# Nanobody designs against a response regulatory domain-containing protein

The target is a response regulatory domain-containing protein from unclassified Acidobacteriota.

Target sequence: MLVVGSAASFSPAFEELGRYGYRFEEVADTQAARTYLLRHPADAVLLCLPTARAEAQGAFAWLRDVKEELPVVVISGEADMQPYLAAMECGAFDYFTSLTPVAEMERVLANAVRWRRQKVA

Starting nanobody, numbered sequentially along the chain: QVQLVESGGGLVQAGDSLRLSCAASGRTFDIFAIAWFRQAPGKEREFVAAINWITGRPYYADSVRGRFTISKDNAKNTVNLRMNSLKSEDTAIYYCAARVRYDGYGPSRESVYDYWGQGTQVTVSS

Here is the predicted structure of the unmutated complex.
Amino acid sequence: MLVVGSAASFSPAFEELGRYGYRFEEVADTQAARTYLLRHPADAVLLCLPTARAEAQGAFAWLRDVKEELPVVVISGEADMQPYLAAMECGAFDYFTSLTPVAEMERVLANAVRWRRQKVA
Amino acid sequence: QVQLVESGGGLVQAGDSLRLSCAASGRTFDIFAIAWFRQAPGKEREFVAAINWITGRPYYADSVRGRFTISKDNAKNTVNLRMNSLKSEDTAIYYCAARVRYDGYGPSRESVYDYWGQGTQVTVSS
Repeated sequence: MLVVGSAASFSPAFEELGRYGYRFEEVADTQAARTYLLRHPADAVLLCLPTARAEAQGAFAWLRDVKEELPVVVISGEADMQPYLAAMECGAFDYFTSLTPVAEMERVLANAVRWRRQKVA
Repeated sequence: QVQLVESGGGLVQAGDSLRLSCAASGRTFDIFAIAWFRQAPGKEREFVAAINWITGRPYYADSVRGRFTISKDNAKNTVNLRMNSLKSEDTAIYYCAARVRYDGYGPSRESVYDYWGQGTQVTVSS
């Protein structure tokens, strides 16, 4: 999994997801993510977005230019549901927050990995 | 190849409810999402609702959010659109559409849907 942006509020959850076999590589921004994806495979992208719609739209535009069939899951450290509607409108594969139960986070990630592997195979 | 067949259209009165169904067949394993679009006479086709085939996550146009519910019946490979509190503005031909790729575009973009049904007429009288 490639994590784009600051995911500090997810650190305990990422440790627990590591016990399920998930690996997380973090990069600071979308430019670093492009560079990473040119040299390394990823099963999915975890995109840490602020609540602004324009930033979400810009982040998805670079994805369309870099990798086909790479799921983008939007994650938010905020409990607010406003980012969900913006993320889905912009083309997110799925979404969770820091308050989402880890079992549900794992289900979201499993669905994304399954889609990616089905399409890459 | 995916085939889609809509059913459930008809004539109803304002305030009534109606359920549309979209039956998918063929290579349904390839489906990423199913959406409903509608076209009123003299208007461009517009997005109504979509459901992710993998996750079950719905997404709605603002004009129908809270009134319409999209759901998937996994056993029957069908997507249902329950339309409550119907208005005369909801009168249109309703089309079911299937998308077989994920390329980072949102669900309301008509061009990402590769397979289309023939449409079913919904008419809401005042």

All structures and effects described here are computed predictions, and none has been checked by experiment.

Trial 1. Changing the binder's Y to E at position 102 and G to P at position 104 is predicted to impair binding severely compared with the starting design, the current template. Y102, in CDR3, lies against target L70, P71, F93 and W115 and hydrogen-bonds to the backbone of V72 and G91, while the G104 backbone bonds to target R64. The variant has no reliable placement. Glutamate plausibly suits this hydrophobic patch poorly, and proline may distort the loop.

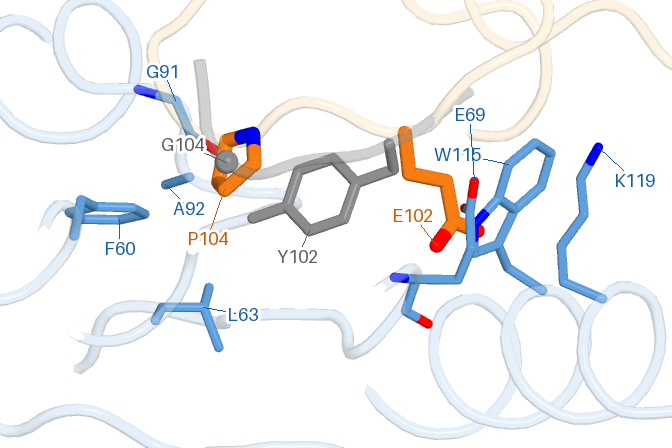
Y to E at position 102 and G to P at position 104, laid onto the template's pose, with old side chains gray, new ones orange and target residues, including E69, G91 and W115, blue. In every panel, a dashed line is a polar contact in that particular model; the discussion ignores those that don't recur across predictions.

Trial 2. F to S at position 29 (CDR1) and P to S at position 58 (CDR2) are predicted to be tolerated, and the template stays. The old residues make backbone hydrogen bonds to target Q118 and Y84, respectively. S29 only grazes Q118, and S58 has no lasting contact. Binder T55 and R57 gain contacts at target D94 and Y95, perhaps compensating, while binder Y59 leaves target M88.

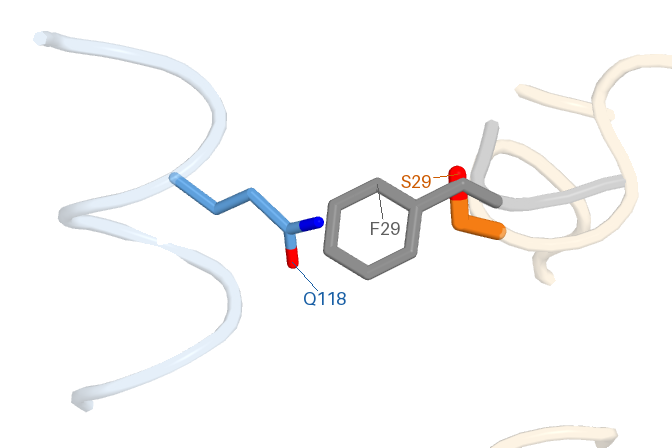
F to S at position 29, with target Q118.

Trial 3. With D to E at position 30 and R to K at position 101, computed binding is essentially unchanged, so neither edit is kept. D30 only brushes target W115 and K119, whereas E30 makes a backbone hydrogen bond to K119. Binder 101 remains in marginal contact with target E69. Both edits preserve charge at the interface's edge, which probably explains the indifference.

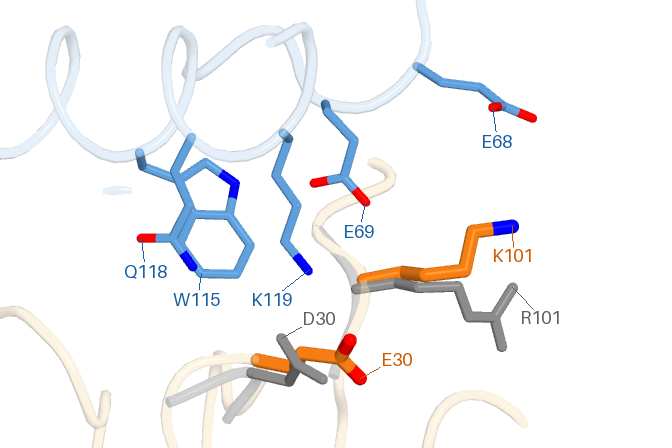
D to E at position 30 and R to K at position 101, with target E69, W115 and K119.

Trial 4. I to Y at position 54 and P to D at position 107 give a far poorer predicted binder, with no dependable docking. In the template, I54 rests against target N111 and W115, and P107 against target E89. Tyrosine may be too bulky beside that helix, and aspartate would bring a negative charge close to E89. Either could be responsible.

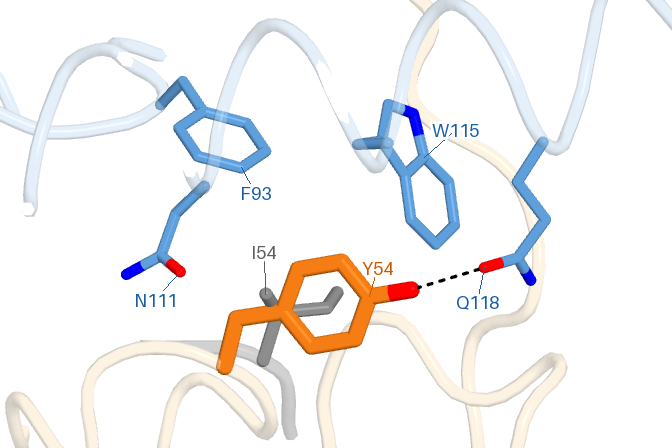
I to Y at position 54, with target F93, N111 and W115.

Trial 5. Three edits, F to I at position 32, I to V at position 54 and Y to R at position 102, are predicted to be highly damaging. The original side chains all meet target W115, and F32 and Y102 also meet F93. No convincing complex is modelled. Removing both aromatic rings and adding a charge probably undermines this hydrophobic cluster, though the edits cannot be separated.

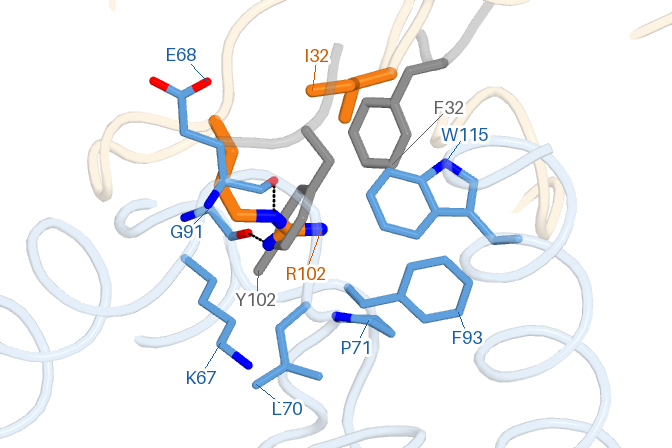
Y to R at position 102 and F to I at position 32, with target L70, P71, F93 and W115.

Trial 6. A to S at position 33, I to V at position 34 and I to V at position 54 leave computed binding about level, and the template is retained. Binder 33 and 34 have no persistent target contact before or after. V54 keeps the contacts with target N111 and W115 and adds F93. Valine appears sufficient here, which points to the edits at 32 and 102 as the likelier trouble in trial 5.

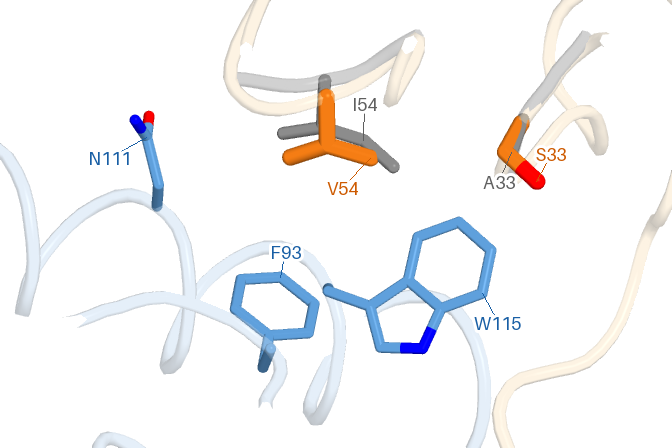
I to V at position 54 and A to S at position 33, with target F93, N111 and W115.

Trial 7. P to G at position 58 and G to Y at position 104 are predicted to improve binding, and this variant becomes the template. G58 retains the backbone bond to target Y84. Y104 keeps the backbone bond to target R64, now also nestles against L63, R64, L70 and V72, and hydrogen-bonds to the L70 backbone. Filling a largely hydrophobic site that glycine left empty is the likely benefit, although neither edit is tried alone.

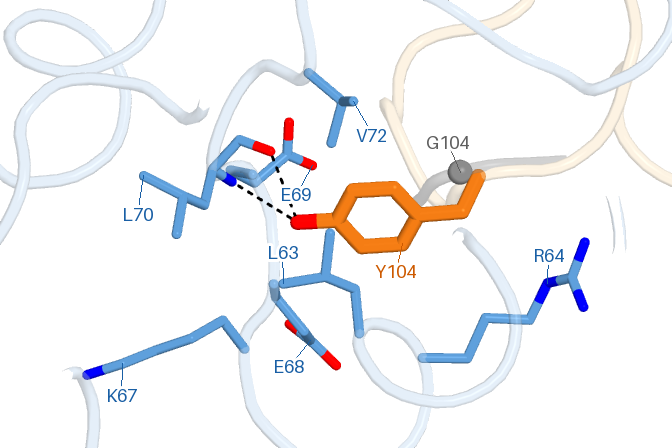
G to Y at position 104, with target L63, R64, L70 and V72.

Trial 8. Computed binding goes down sharply with Y to V at position 102 and D to E at position 103. Template Y102 spans target E69 to P71, A92, F93 and W115, while D103 hardly reaches target R64. The variant cannot be placed with confidence. Valine is hydrophobic but short and has no hydroxyl, so it probably cannot replace the tyrosine's reach or hydrogen bonds.

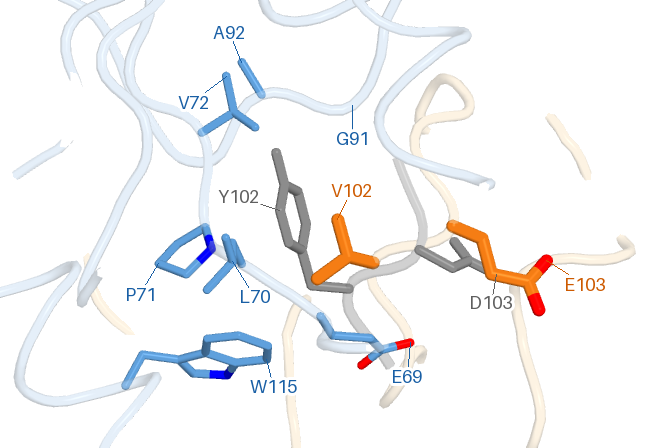
Y to V at position 102 and D to E at position 103, with target E69, L70, P71 and W115.

Trial 9. T to I at position 55, Y to L at position 104 and G to L at position 106 make a much poorer predicted binder, lacking a credible pose. Template T55 contacts target F93, Y104 occupies its new site, and G106 skims target M88 to G91. Leucine cannot make the side-chain hydrogen bond at 104 and may crowd the target at 106. Extra hydrophobicity alone does not seem to help.

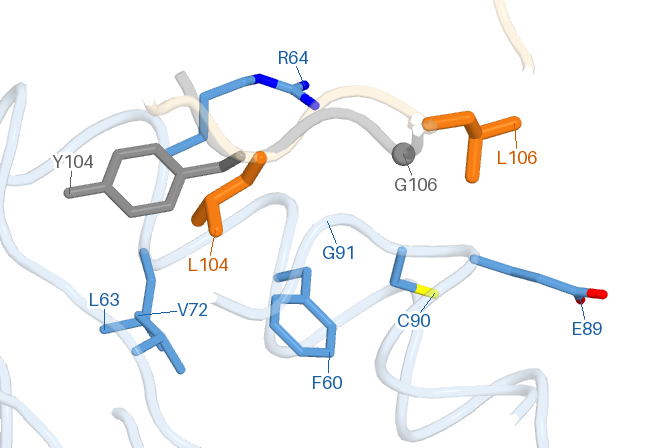
Y to L at position 104 and G to L at position 106, with target L63, R64, E89 and G91.

Trial 10. I to V at positions 34 and 54 is predicted to be tolerated but is not carried forward. Binder 34 again makes no regular contact. V54 loses target N111 while holding F93 and W115, suggesting that contact with these aromatics matters more.

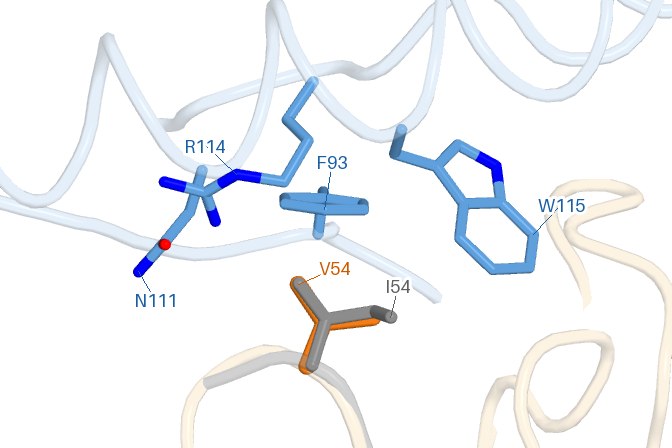
I to V at position 54, with target F93, N111 and W115.

Trial 11. D to Y at position 30, Y to F at position 102 and Y to F at position 105 are predicted to impair binding greatly, leaving no trustworthy pose. Template D30 is peripheral, and Y105 leans on target R64. Phenylalanine keeps the ring at 102 but lacks the hydroxyl to bond with the target backbone at V72, G91 and F93. That loss is a plausible cause, but the other edits may contribute.

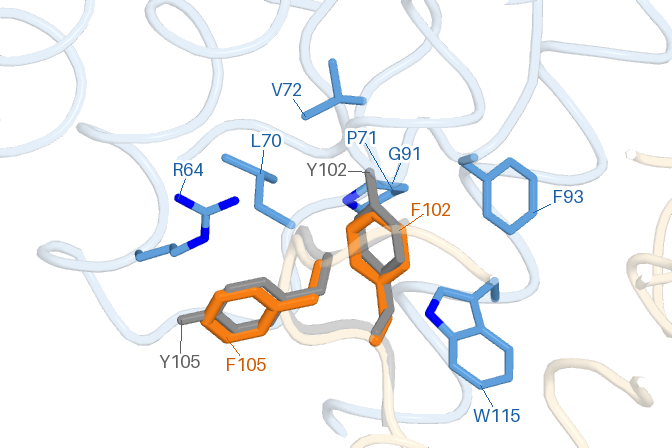
Y to F at positions 102 and 105, with target R64, V72, G91 and F93.

Trial 12. N to S at position 52 and V to T at position 100 have a neutral effect on predicted binding, and the template stands. S52 gives up the hydrogen bond that N52 makes to the target F93 backbone, so that bond seems dispensable. T100, like valine, bonds to target K119 through its backbone, which depends little on the side chain.

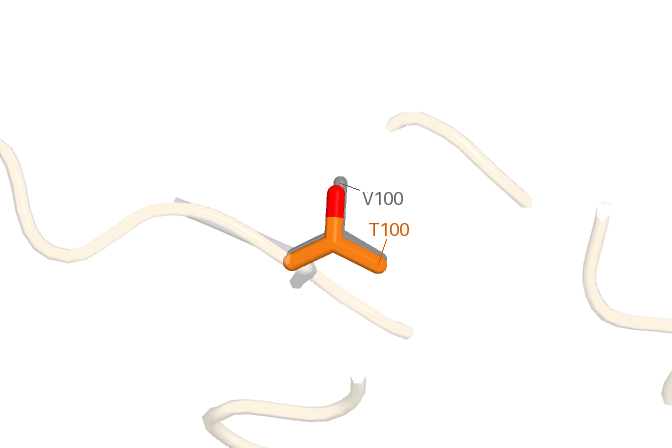
V to T at position 100, with no target residue close enough to be drawn.

Trial 13. With R to W at position 57 and Y to D at position 105, computed binding goes down. R57 forms salt bridges with target D94 and E104, whereas W57 simply lies against target Y95. D105 trades packing against target R64 for a salt bridge to it, and binder Y59 loses its hydrogen bond to target E89. The new charge pair apparently fails to offset the losses at the acidic patch.

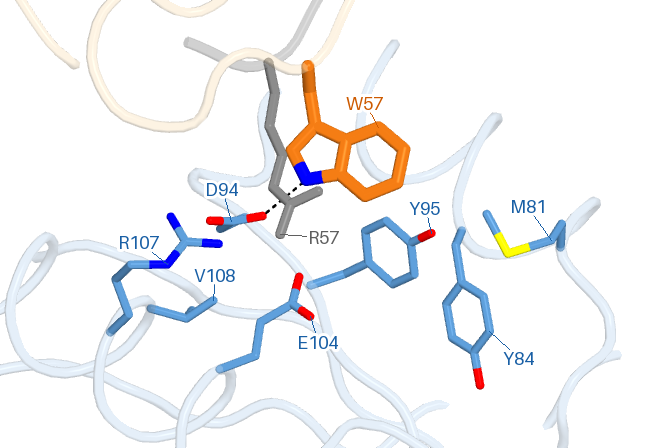
R to W at position 57, with target D94, Y95 and E104.

Trial 14. Y to N at position 59, Y to F at position 102 and Y to R at position 104 are predicted to be very damaging, and the modelled docking becomes unreliable. Template Y59 covers target M88 and E89, which asparagine may be too short to do. F102 again lacks the hydroxyl, and R104 would put a positive charge into a hydrophobic site beside target R64. Any of these could explain the drop.

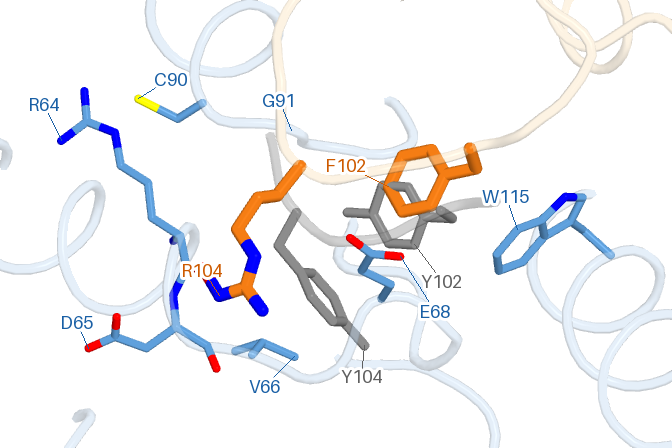
Y to R at position 104 and Y to F at position 102, with target R64, E68, G91 and W115.

Trial 15. D to E at position 103 and Y to S at position 105 give a better predicted binder, which becomes the template. Binder 103 moves from a faint contact with target R64 to a backbone hydrogen bond with target E69. S105 only brushes target R64 and G91, so the ring seems unnecessary, and a small residue may let CDR3 settle. The acceptance of E103 here also implicates V102 in trial 8.

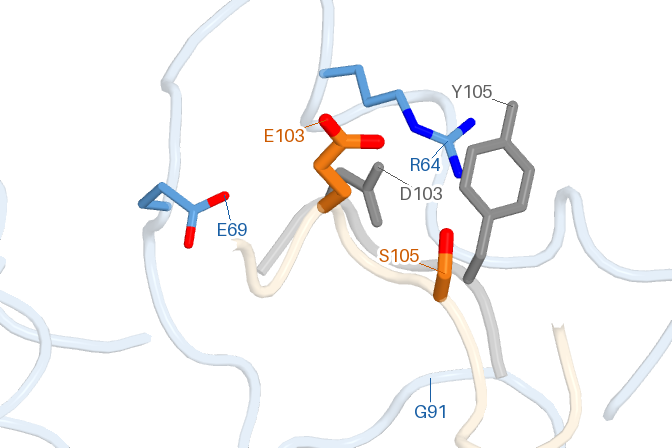
Y to S at position 105 and D to E at position 103, with target R64, E69 and G91.

Trial 16. G to S at position 58, E to N at position 103 and E to L at position 110 are predicted to be advantageous and are kept. N103 preserves the backbone bond to target E69 while removing a negative charge near it, which may ease repulsion. Neither S58 nor L110 contacts the target consistently. Binder R57 gains a hydrogen bond to target Y95 but loses its salt bridge to target E104, and binder Y59 and Y102 lose bonds to target E89 and V72. The contacts do not clearly explain the gain.

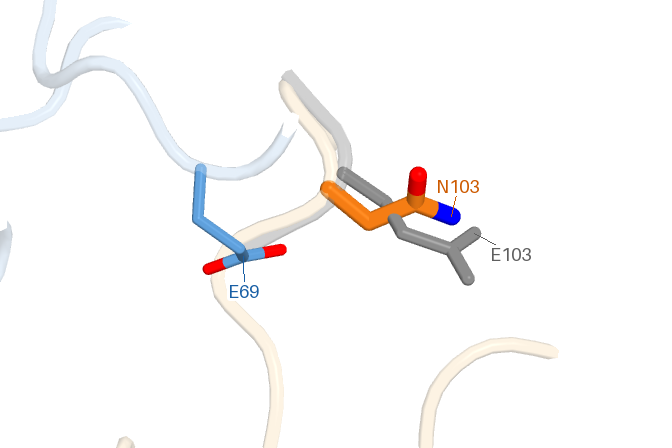
E to N at position 103, with target E69.

The trial 16 design is the best overall and a far better predicted binder than the start, though its modelled interface is only moderately certain. It differs from the start by S58, N103, Y104, S105 and L110.

Final sequence: QVQLVESGGGLVQAGDSLRLSCAASGRTFDIFAIAWFRQAPGKEREFVAAINWITGRSYYADSVRGRFTISKDNAKNTVNLRMNSLKSEDTAIYYCAARVRYNYSGPSRLSVYDYWGQGTQVTVSS

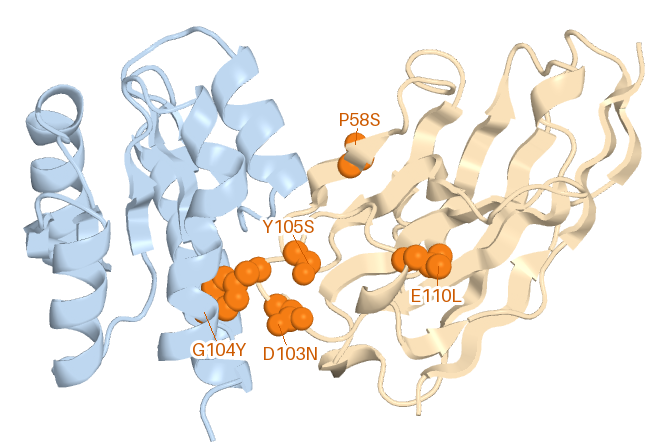
The whole final complex, with the target pale blue, the binder pale orange and side chains that differ from the start as orange spheres.

Against this target, the predictions favor two CDR3 tyrosines that combine hydrophobic contact with hydrogen bonds to the target backbone. Binder Y102 sits among target L70, P71, F93 and W115, and binder Y104 fills the site at target L63, R64, L70 and V72. Binder F32 and a compact aliphatic residue at 54, isoleucine or valine, complete the cover over target F93 and W115. Arginine at binder 57 suits target D94, and binder Y59 and P107 meet target M88 and E89. Small polar residues fit binder 103 and 105.

The predictions disfavor replacing either CDR3 tyrosine, even with phenylalanine at 102. They also argue against removing the charge at binder 57, adding bulk at 54 or 106, and placing an acid at 107 beside target E89. Each of these cautions comes from combined edits, so the contribution of any single position remains an inference.